# Interface variants of a minibinder against a PPM-type phosphatase

The target is a PPM-type phosphatase domain-containing protein from Peptostreptococcaceae.

Target sequence: MIYFSLTDIGQRHEKNEDSFFANIKEYNNVPVGLFIIADGLGGYNYGEYASAKCVEVVKDIIDEHMYNMNFDNLEDDYVKSVICNSIKIANDVIFENPNKTLMGTTLVCALIINEKLYVANVGDSRTYMMSENNLVQITKDNSYVQHLLDEGFIDEKEARTHKDRNKITRAVGFEEQVQVDFYVREVQKDDRILLCSDGLTTMVEDEVIKNILKTSEPKDICEELVKLANDNGGRDNITVISIII

Starting binder: HELERVLKKVEKMNLKEAVEYLTEFLAGVEEDNGLTDDEIFENYVLGGKIYLVLYGLYKAVSEEERKKYKAKVKDIFENILRYFEKTPEDRQ

A model of the two together, with the target as the first chain:
């Protein structure tokens, strides 16, 4: 398992309010990959605080549990509880921040252990998986357009062209409690995993992402994705993590 | 804060009441260019909360009742997106 990551301010902003973490660590000869992207939201400068604090809290809590984890008898529900509770703690910290101001962040968190991928999501940052040249978005966006689509108020053609298609319905720090979406997948050697903020997906279509993941050298994927997002307008901060099982 | 009061009222309503109240409230809302960045973001978040309360009410009723209100609920959702789903950066 190898990974590459890149974050870029984009073309339209004076600061980068995305935060990320990416690492692979061994615990008792078991390789564990932890990958996090948070896209900060807030007035003034609060978005960068929210995203950075979210990544820090989630990372630190998960790392502490990994040190003591029994990898021989690992239950999916236990892993889910560790990840989701870390996010709920991050939500408490951001919601009750010292400045008493409203701020928040998206969060997508991927944990890879024992040929399993565990994904947690709040907001519209995404995790994709490519297996046997088939790219699938694992996470469902917490966005208004996704709600409209799910309820049959609009169709997929209308959803793709909706001008507010990336406005979110959930973020870490918005409310006293946060709902976390959780996904489990099995992974095989040579499977590709991509985490990204919406700075990529608003500028680059899934078929183009798939082609880059399929054909580019692993070390070049993140740079090519970020360059293409910027060439197509670079409207937002852009953060990507590319993982090869 | 005006949207906080709206949220508190809608939380106590059934679907019919919420649709009638929000339809009238949103008909009176105009885009305002005097808001601070903090106020714009607060409206973004509170508008989202109002949306989610209405969505919960809509999902909680029978399929027959959902069909009755579907068009009005869709219209309310689109008006919330129009007036309250902009971040400070989007309002430039």
């Amino acid at each position: 398992m190898i990974y590459f990551s890149l974050t870029d301010i984009g073309q339209r902003h004076e600061k980068n309010e995305d935060s990320f973490f990416a690492n692979i660590k061994e615990y008792n000869n078991v390789p564990v990959g932890l990958f996090i992207i948070a896209d900060g939201l807030g007035g003034y400068n609060y978005g960068e605080y929210a995203s950075a604090k979210c990544v820090e809290v989630v990372k630190d809590i998960i790392d502490e549990h990994m040190y003591n984890m029994n990898f021989d008898n690992l239950e999916d529900d236990y892993v889910k509880s560790v990840i989701c509770n870390s996010i709920k703690i991050a939500n408490d910290v951001i919601f009750e921040n010292p400045n008493k101001t409203l701020m928040g962040t998206t969060l997508v968190c991927a944990l890879i252990i024992n040929e399993k991928l565990y994904v947690a999501n709040v907001g519209d940052s995404r995790t994709y998986m490519m297996s046997e040249n088939n790219l699938v978005q694992i996470t469902k966006d917490n966005s208004y357009v996704q709600h409209l689509l799910d309820e049959g108020f609009i169709d997929e053609k209308e959803a793709r062209t909706h001008k507010d298609r990336n406005k979110i319905t959930r973020a870490v720090g918005f409310e006293e409690q946060v709902q976390v979406d959780f996904y489990v997948r099995e992974v095989q050697k040579d499977d590709r995993i991509l985490l990204c903020s919406d700075g990529l997906t608003t500028m680059v279509e899934d078929e183009v992402i798939k082609n880059i993941l399929k054909t580019s050298e692993p070390k070049d994927i993140c740079e090519e994705l970020v360059k293409l997002a910027n060439d197509n307008g670079g409207r937002d901060n852009i953060t990507v993590i590319s993982i090869i099982i | 804060h005006e949207l906080e009061r709206v949220l508190k009222k809608v939380e106590k309503m059934n679907l019919k009441e919420a649709v009638e109240y929000l339809t009238e409230f949103l008909a009176g809302v105009e885009e305002d260019n005097g808001l601070t960045d903090d106020e714009i973001f607060e409206n973004y978040v509170l508008g989202g909360k109002i949306y989610l309360v209405l969505y919960g009410l809509y999902k909680a009723v029978s399929e027959e009742e959902r069909k009755k209100y579907k068009a009005k609920v869709k219209d309310i959702f689109e008006n919330i997106l129009r007036y309250f789903e902009k971040t400070p950066e989007d309002r430039q």

Nothing here is measured in a laboratory: the structures are predictions, and every effect is judged by computation.

## The helical contact face

The first mutant carries isoleucine in place of Phe41 and tryptophan in place of Tyr44, both in binder helix 3. Phe41 rests against the target's Leu41, Gly42, Leu102, Met103 and Phe174, while Tyr44 touches target Phe174 and hydrogen-bonds to the backbone of target Ile168. The pair is computed to be unfavorable, and the starting design remains the current lead. No reliable binding geometry emerges. Losing the tyrosine hydroxyl may contribute, but the two edits cannot be separated.

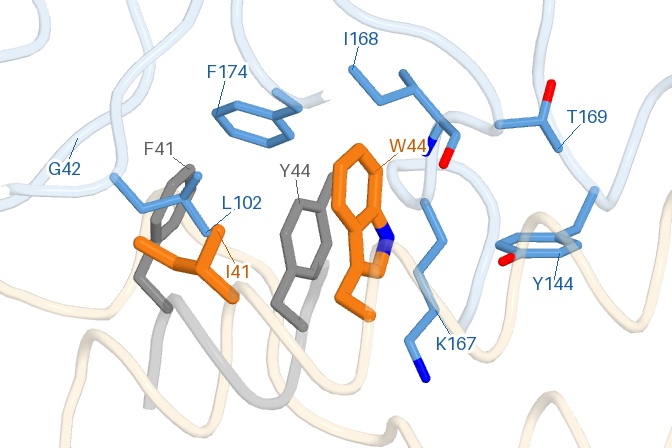
Isoleucine in place of Phe41 and tryptophan in place of Tyr44, with old side chains gray, new ones orange, and target residues, including Leu102, Ile168 and Phe174, blue. These views use one predicted model apiece and draw its polar contacts as dashes; some don't hold up in repeat predictions, and the text doesn't count them.

The next mutant has alanine in place of both Val45, which touches target Leu102 and Phe174, and Lys59, which forms a salt bridge with target Glu151. Predicted binding is weaker, and the edits are dropped. The binder's placement becomes uncertain, perhaps because a nonpolar contact and a charge pair are trimmed at once.

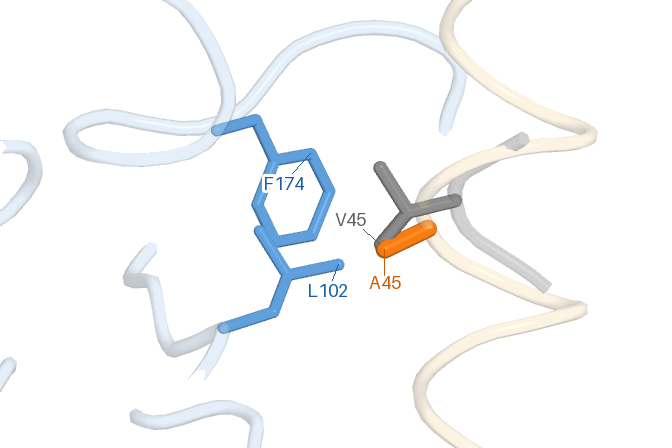
Alanine in place of Val45, beside target Leu102 and Phe174.

Another combines leucine in place of Tyr51, arginine in place of Tyr55 and, in helix 4, methionine in place of Lys70. Tyr51 lies against target Tyr144 and His147, Tyr55 touches target His147 and hydrogen-bonds to target Glu151, and Lys70 leans on target Phe153. The set is predicted to be harmful and is discarded. There is no dependable complex to inspect, though removing two aromatic rings plausibly leaves this surface poorly covered.

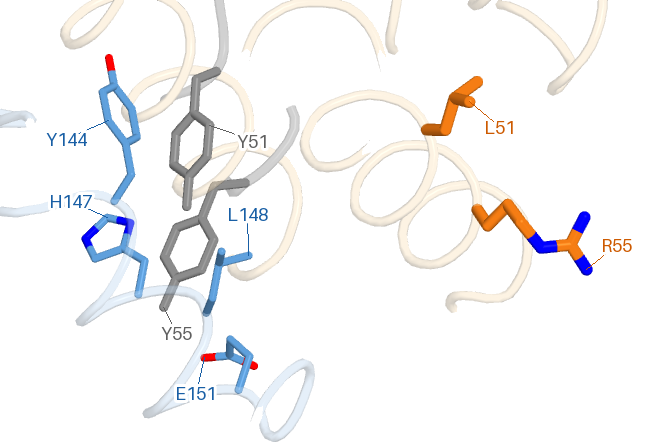
Arginine in place of Tyr55 and leucine in place of Tyr51, overlaid on the earlier pose near target Tyr144, His147 and Glu151.

Methionine in place of Phe41 is then joined by phenylalanine in place of Tyr51 and arginine in place of Tyr58. The original rings meet the target around Leu102, His147 and Phe153, respectively. This combination is computed to be unfavorable and is set aside. Its docking is unresolved, and this mutant alone cannot show which edit is responsible.

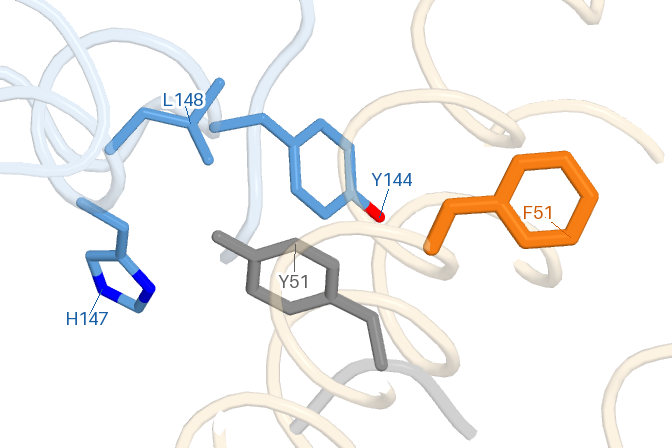
Phenylalanine in place of Tyr51, overlaid on the earlier pose near target Tyr144, His147 and Leu148.

A further mutant has tryptophan in place of Phe41, asparagine in place of Leu52 and leucine in place of Phe77. Phe41 occupies the patch around target Leu102, Leu52 only grazes target His147 and Thr169, and Phe77 reaches from helix 4 to target Leu148 and Phe153. Predicted binding is weaker, leaving the current lead unchanged. No clear arrangement is found; crowding at position 41 and lost nonpolar surface at the other two are both possible causes.

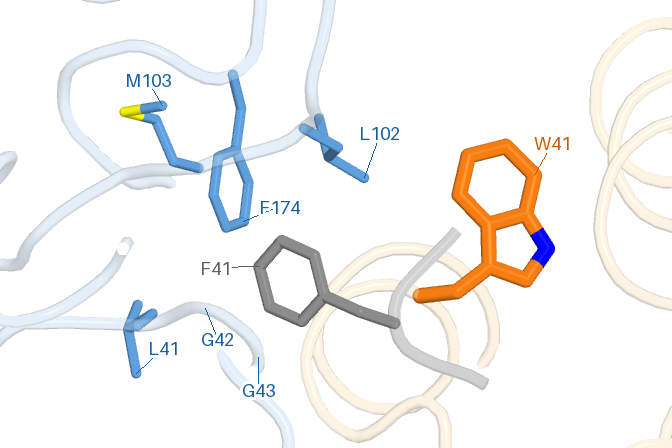
Tryptophan in place of Phe41, among target Leu41, Gly42, Leu102, Met103 and Phe174.

Asparagine in place of Tyr55 alters only the side chain that contacts target His147 and Glu151. The edit is predicted to be harmless but is not carried forward. Asn55 still touches Glu151, without the hydrogen bond. Elsewhere, binder Glu85 gains a salt bridge to target Lys163, while contacts with target Met103 and the Phe174 backbone lapse. The ring at position 55 thus appears dispensable here.

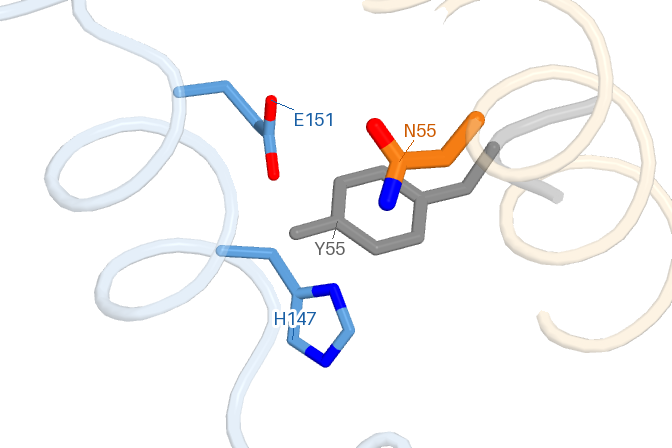
Asparagine in place of Tyr55, beside target His147 and Glu151.

The following mutant brings together methionine in place of Phe41, threonine in place of Gly48 and alanine in place of Leu81. Phe41 sits in the patch around target Leu102 and Phe174. The other two engage target Tyr144, Gly48 by a backbone hydrogen bond and Leu81 by packing. The trio is computed to be favorable and becomes the current lead. Met41 keeps contact with target Gly42 and Phe174, Thr48 meets target Thr169, and Ala81 touches target Asp164. Binder Asp37 and Pro88 also reach target Gly43. Redistributing bulk may let the helices settle differently, though no single edit can be credited.

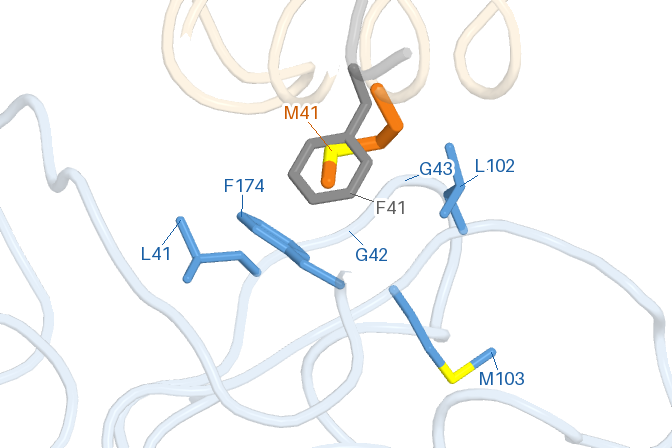
Methionine in place of Phe41, among target Gly42, Gly43, Leu102 and Phe174.

## Helix 3 and the C-terminal loop

On this background comes proline in place of Tyr55, the neighbor of target His147 and hydrogen-bond partner of target Glu151. The edit is predicted to be harmful and is not kept. Pro55 makes no lasting contact with the target. Since asparagine is tolerated here, the likelier problem is proline itself, which lacks a backbone amide hydrogen and tends to distort helices.

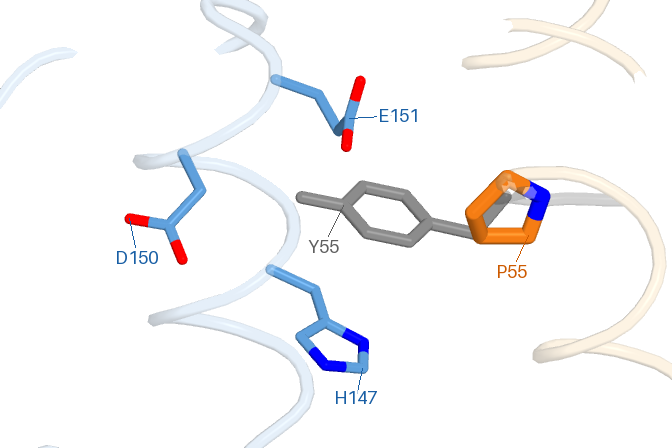
Proline in place of Tyr55, near target His147, Asp150 and Glu151.

In the binder's C-terminal loop, alanine in place of Pro88 changes a residue lying against target Gly42 and Gly43. Predicted binding is about the same, and the current lead keeps its proline. Ala88 has no stable target partner, which suggests that this contact contributes little.

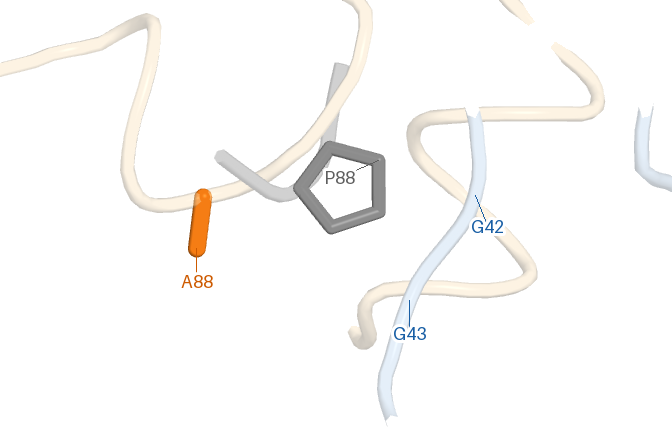
Alanine in place of Pro88, near target Gly42 and Gly43.

Next is serine in place of Tyr51, which now touches target Tyr144, His147 and Thr169 and hydrogen-bonds to the histidine. Predicted binding is far weaker, and the edit is rejected. The binder can no longer be positioned reliably. Serine retains a hydroxyl but is probably too small to fill the space among these residues.

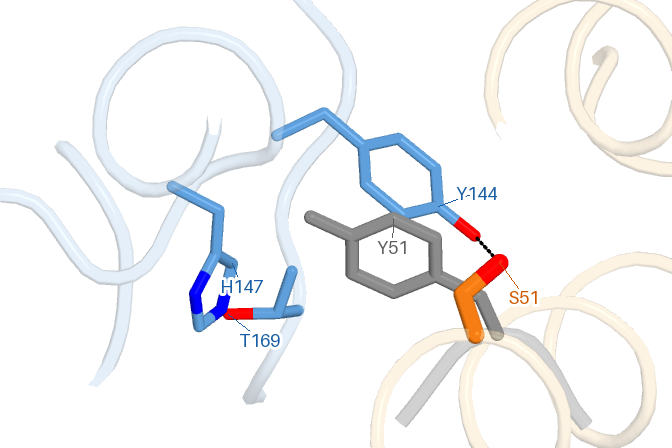
Serine in place of Tyr51, among target Tyr144, His147 and Thr169.

Arginine in place of Tyr58 now appears alone, replacing a ring that rests on target Glu151 and Phe153. It is computed to be strongly unfavorable, so tyrosine stays. Without a trustworthy geometry the reason is tentative, but aromatic packing on Phe153 may be worth more than a positive charge near Glu151.

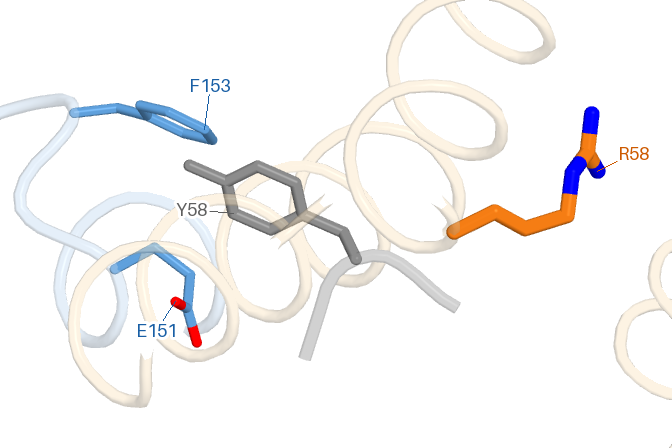
Arginine in place of Tyr58, overlaid on the earlier pose beside target Glu151 and Phe153.

Another mutant has valine in place of Thr48, methionine in place of Lys70 and glutamine in place of Asp90. Thr48 touches target Thr169, Lys70 touches target Phe153, and Asp90, in the loop, has no regular partner. The set is predicted to be very harmful and is dropped. No convincing complex forms, so contacts cannot explain the loss or apportion it among the edits.

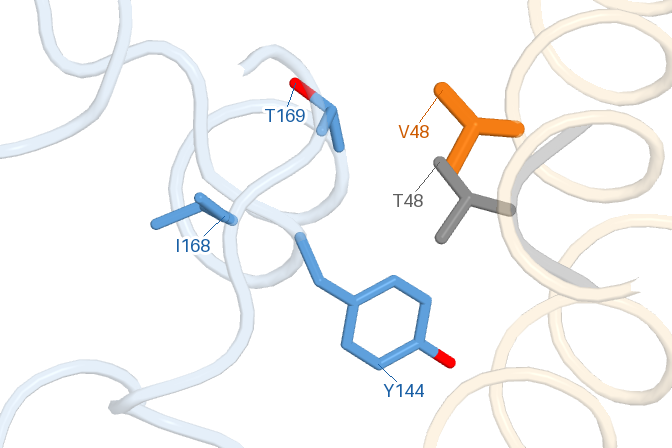
Valine in place of Thr48, near target Tyr144, Ile168 and Thr169.

## Around target Glu151, Lys167 and His147

Lysine in place of Arg66 changes a helix 4 residue that has no persistent contact with the target. The edit is predicted to be helpful and joins the current lead. Lys66 forms a salt bridge with target Glu151 as binder Lys59 gives up its own, and binder Lys70 gains a hydrogen bond to the backbone of target Gly152. With charge unchanged, the benefit presumably reflects how lysine fits this edge.

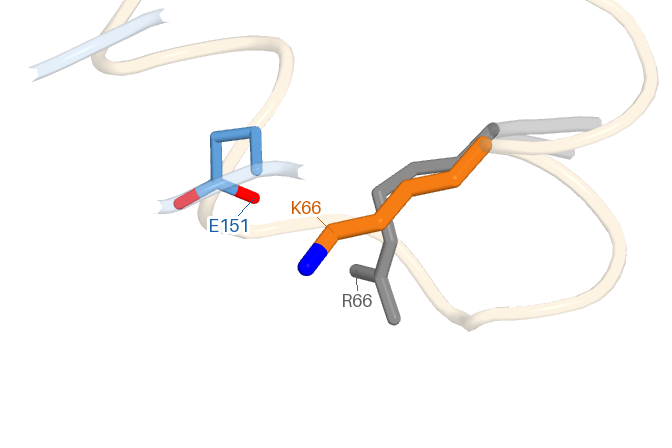
Lysine in place of Arg66, beside target Glu151.

Methionine in place of Glu85 follows, at a loop position lying against target Lys167. Predicted binding is much stronger, and the mutant becomes the current lead. Met85 packs against Lys167 and adds a backbone hydrogen bond to it. A flexible nonpolar side chain may suit the lysine's hydrocarbon stem better than a carboxylate, even though the charges would seem to favor glutamate.

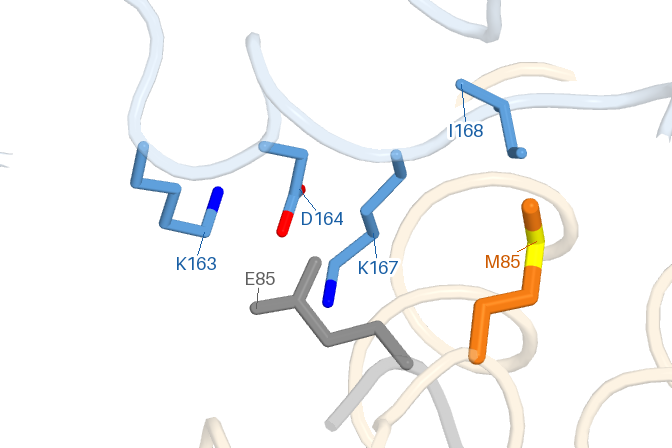
Methionine in place of Glu85, near target Lys163, Asp164, Lys167 and Ile168.

Lysine in place of Leu52 is paired with arginine in place of Tyr58. Leu52 brushes target His147 and Thr169, while Tyr58 covers target Glu151 and Phe153. The pair is computed to be highly unfavorable and is discarded. Lys52 forms a salt bridge with target Glu175, and Arg58 forms one with Glu151 while still touching Phe153. However, binder Lys49 and Lys66 lose their bridges to those same glutamates, and Lys70 loses its bond to target Gly152. The new charges appear to displace existing partners, with little gain to offset the missing ring.

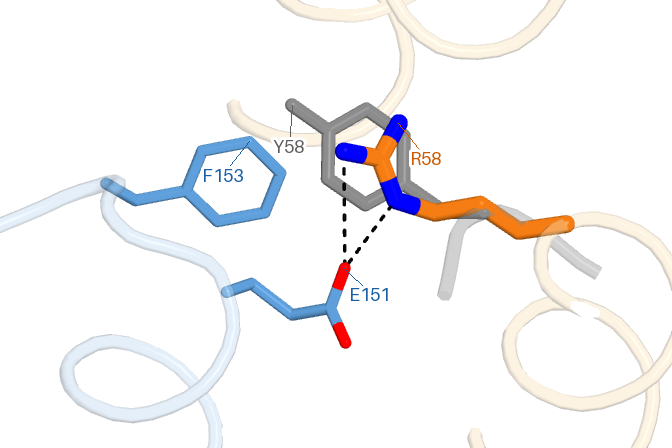
Arginine in place of Tyr58, beside target Glu151 and Phe153.

Phenylalanine in place of Tyr51 returns, accompanied by glutamine in place of Asn79. Tyr51 sits among target Tyr144, His147 and Thr169, hydrogen-bonded to the histidine, whereas Asn79 in helix 4 makes no consistent contact. Predicted binding is stronger, and both edits are kept. Phe51 retains the packing without the hydrogen bond, and Gln79 stays off the interface. Binder Leu52 now settles against His147, Tyr55 bonds to that residue's backbone, and Met85 reaches target Tyr144. The ring seems to matter more than its hydroxyl, although neither edit is isolated.

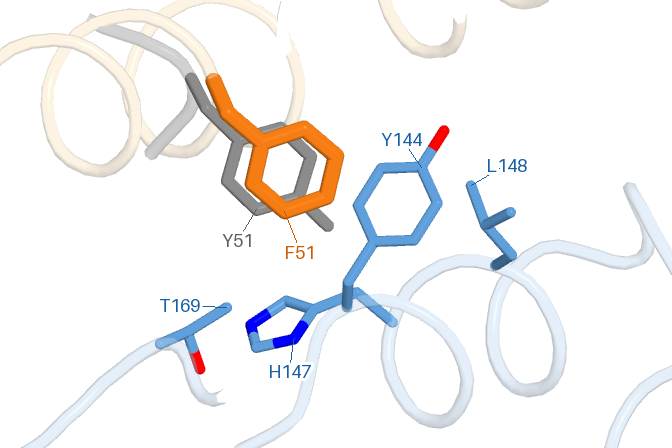
Phenylalanine in place of Tyr51, among target Tyr144, His147, Leu148 and Thr169.

## The interface as a whole

The best design overall carries Met41, Thr48, Phe51, Lys66, Gln79, Ala81 and Met85, and its predicted binding is far stronger than that of the start.

Its sequence: HELERVLKKVEKMNLKEAVEYLTEFLAGVEEDNGLTDDEIMENYVLGTKIFLVLYGLYKAVSEEEKKKYKAKVKDIFEQIARYFMKTPEDRQ

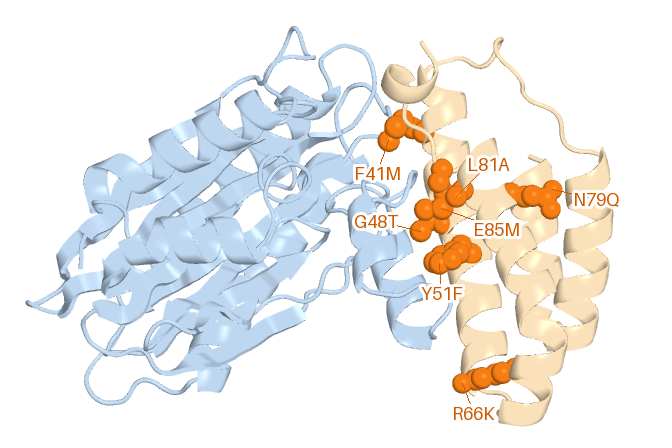
The whole final complex, with the target pale blue, the binder pale orange and side chains that differ from the start as orange spheres.

The predictions favor aromatic rings at binder position 51, against target Tyr144, His147 and Thr169, and at position 58, against target Phe153. They also favor methionine at 85, alongside target Lys167, and lysine at 66, paired with target Glu151. With less certainty, because the evidence comes from combined edits, they favor nonpolar side chains at 41 and 45 over target Leu102 and Phe174, tyrosine at 44, threonine at 48, phenylalanine at 77 and a small residue at 81.

Binder positions 55 and 88 appear more forgiving, accepting asparagine and alanine, respectively. The predictions argue against proline at 55 within helix 3, a small polar side chain at 51, arginine at 58, and added positive charges that compete for target glutamates already paired with the binder.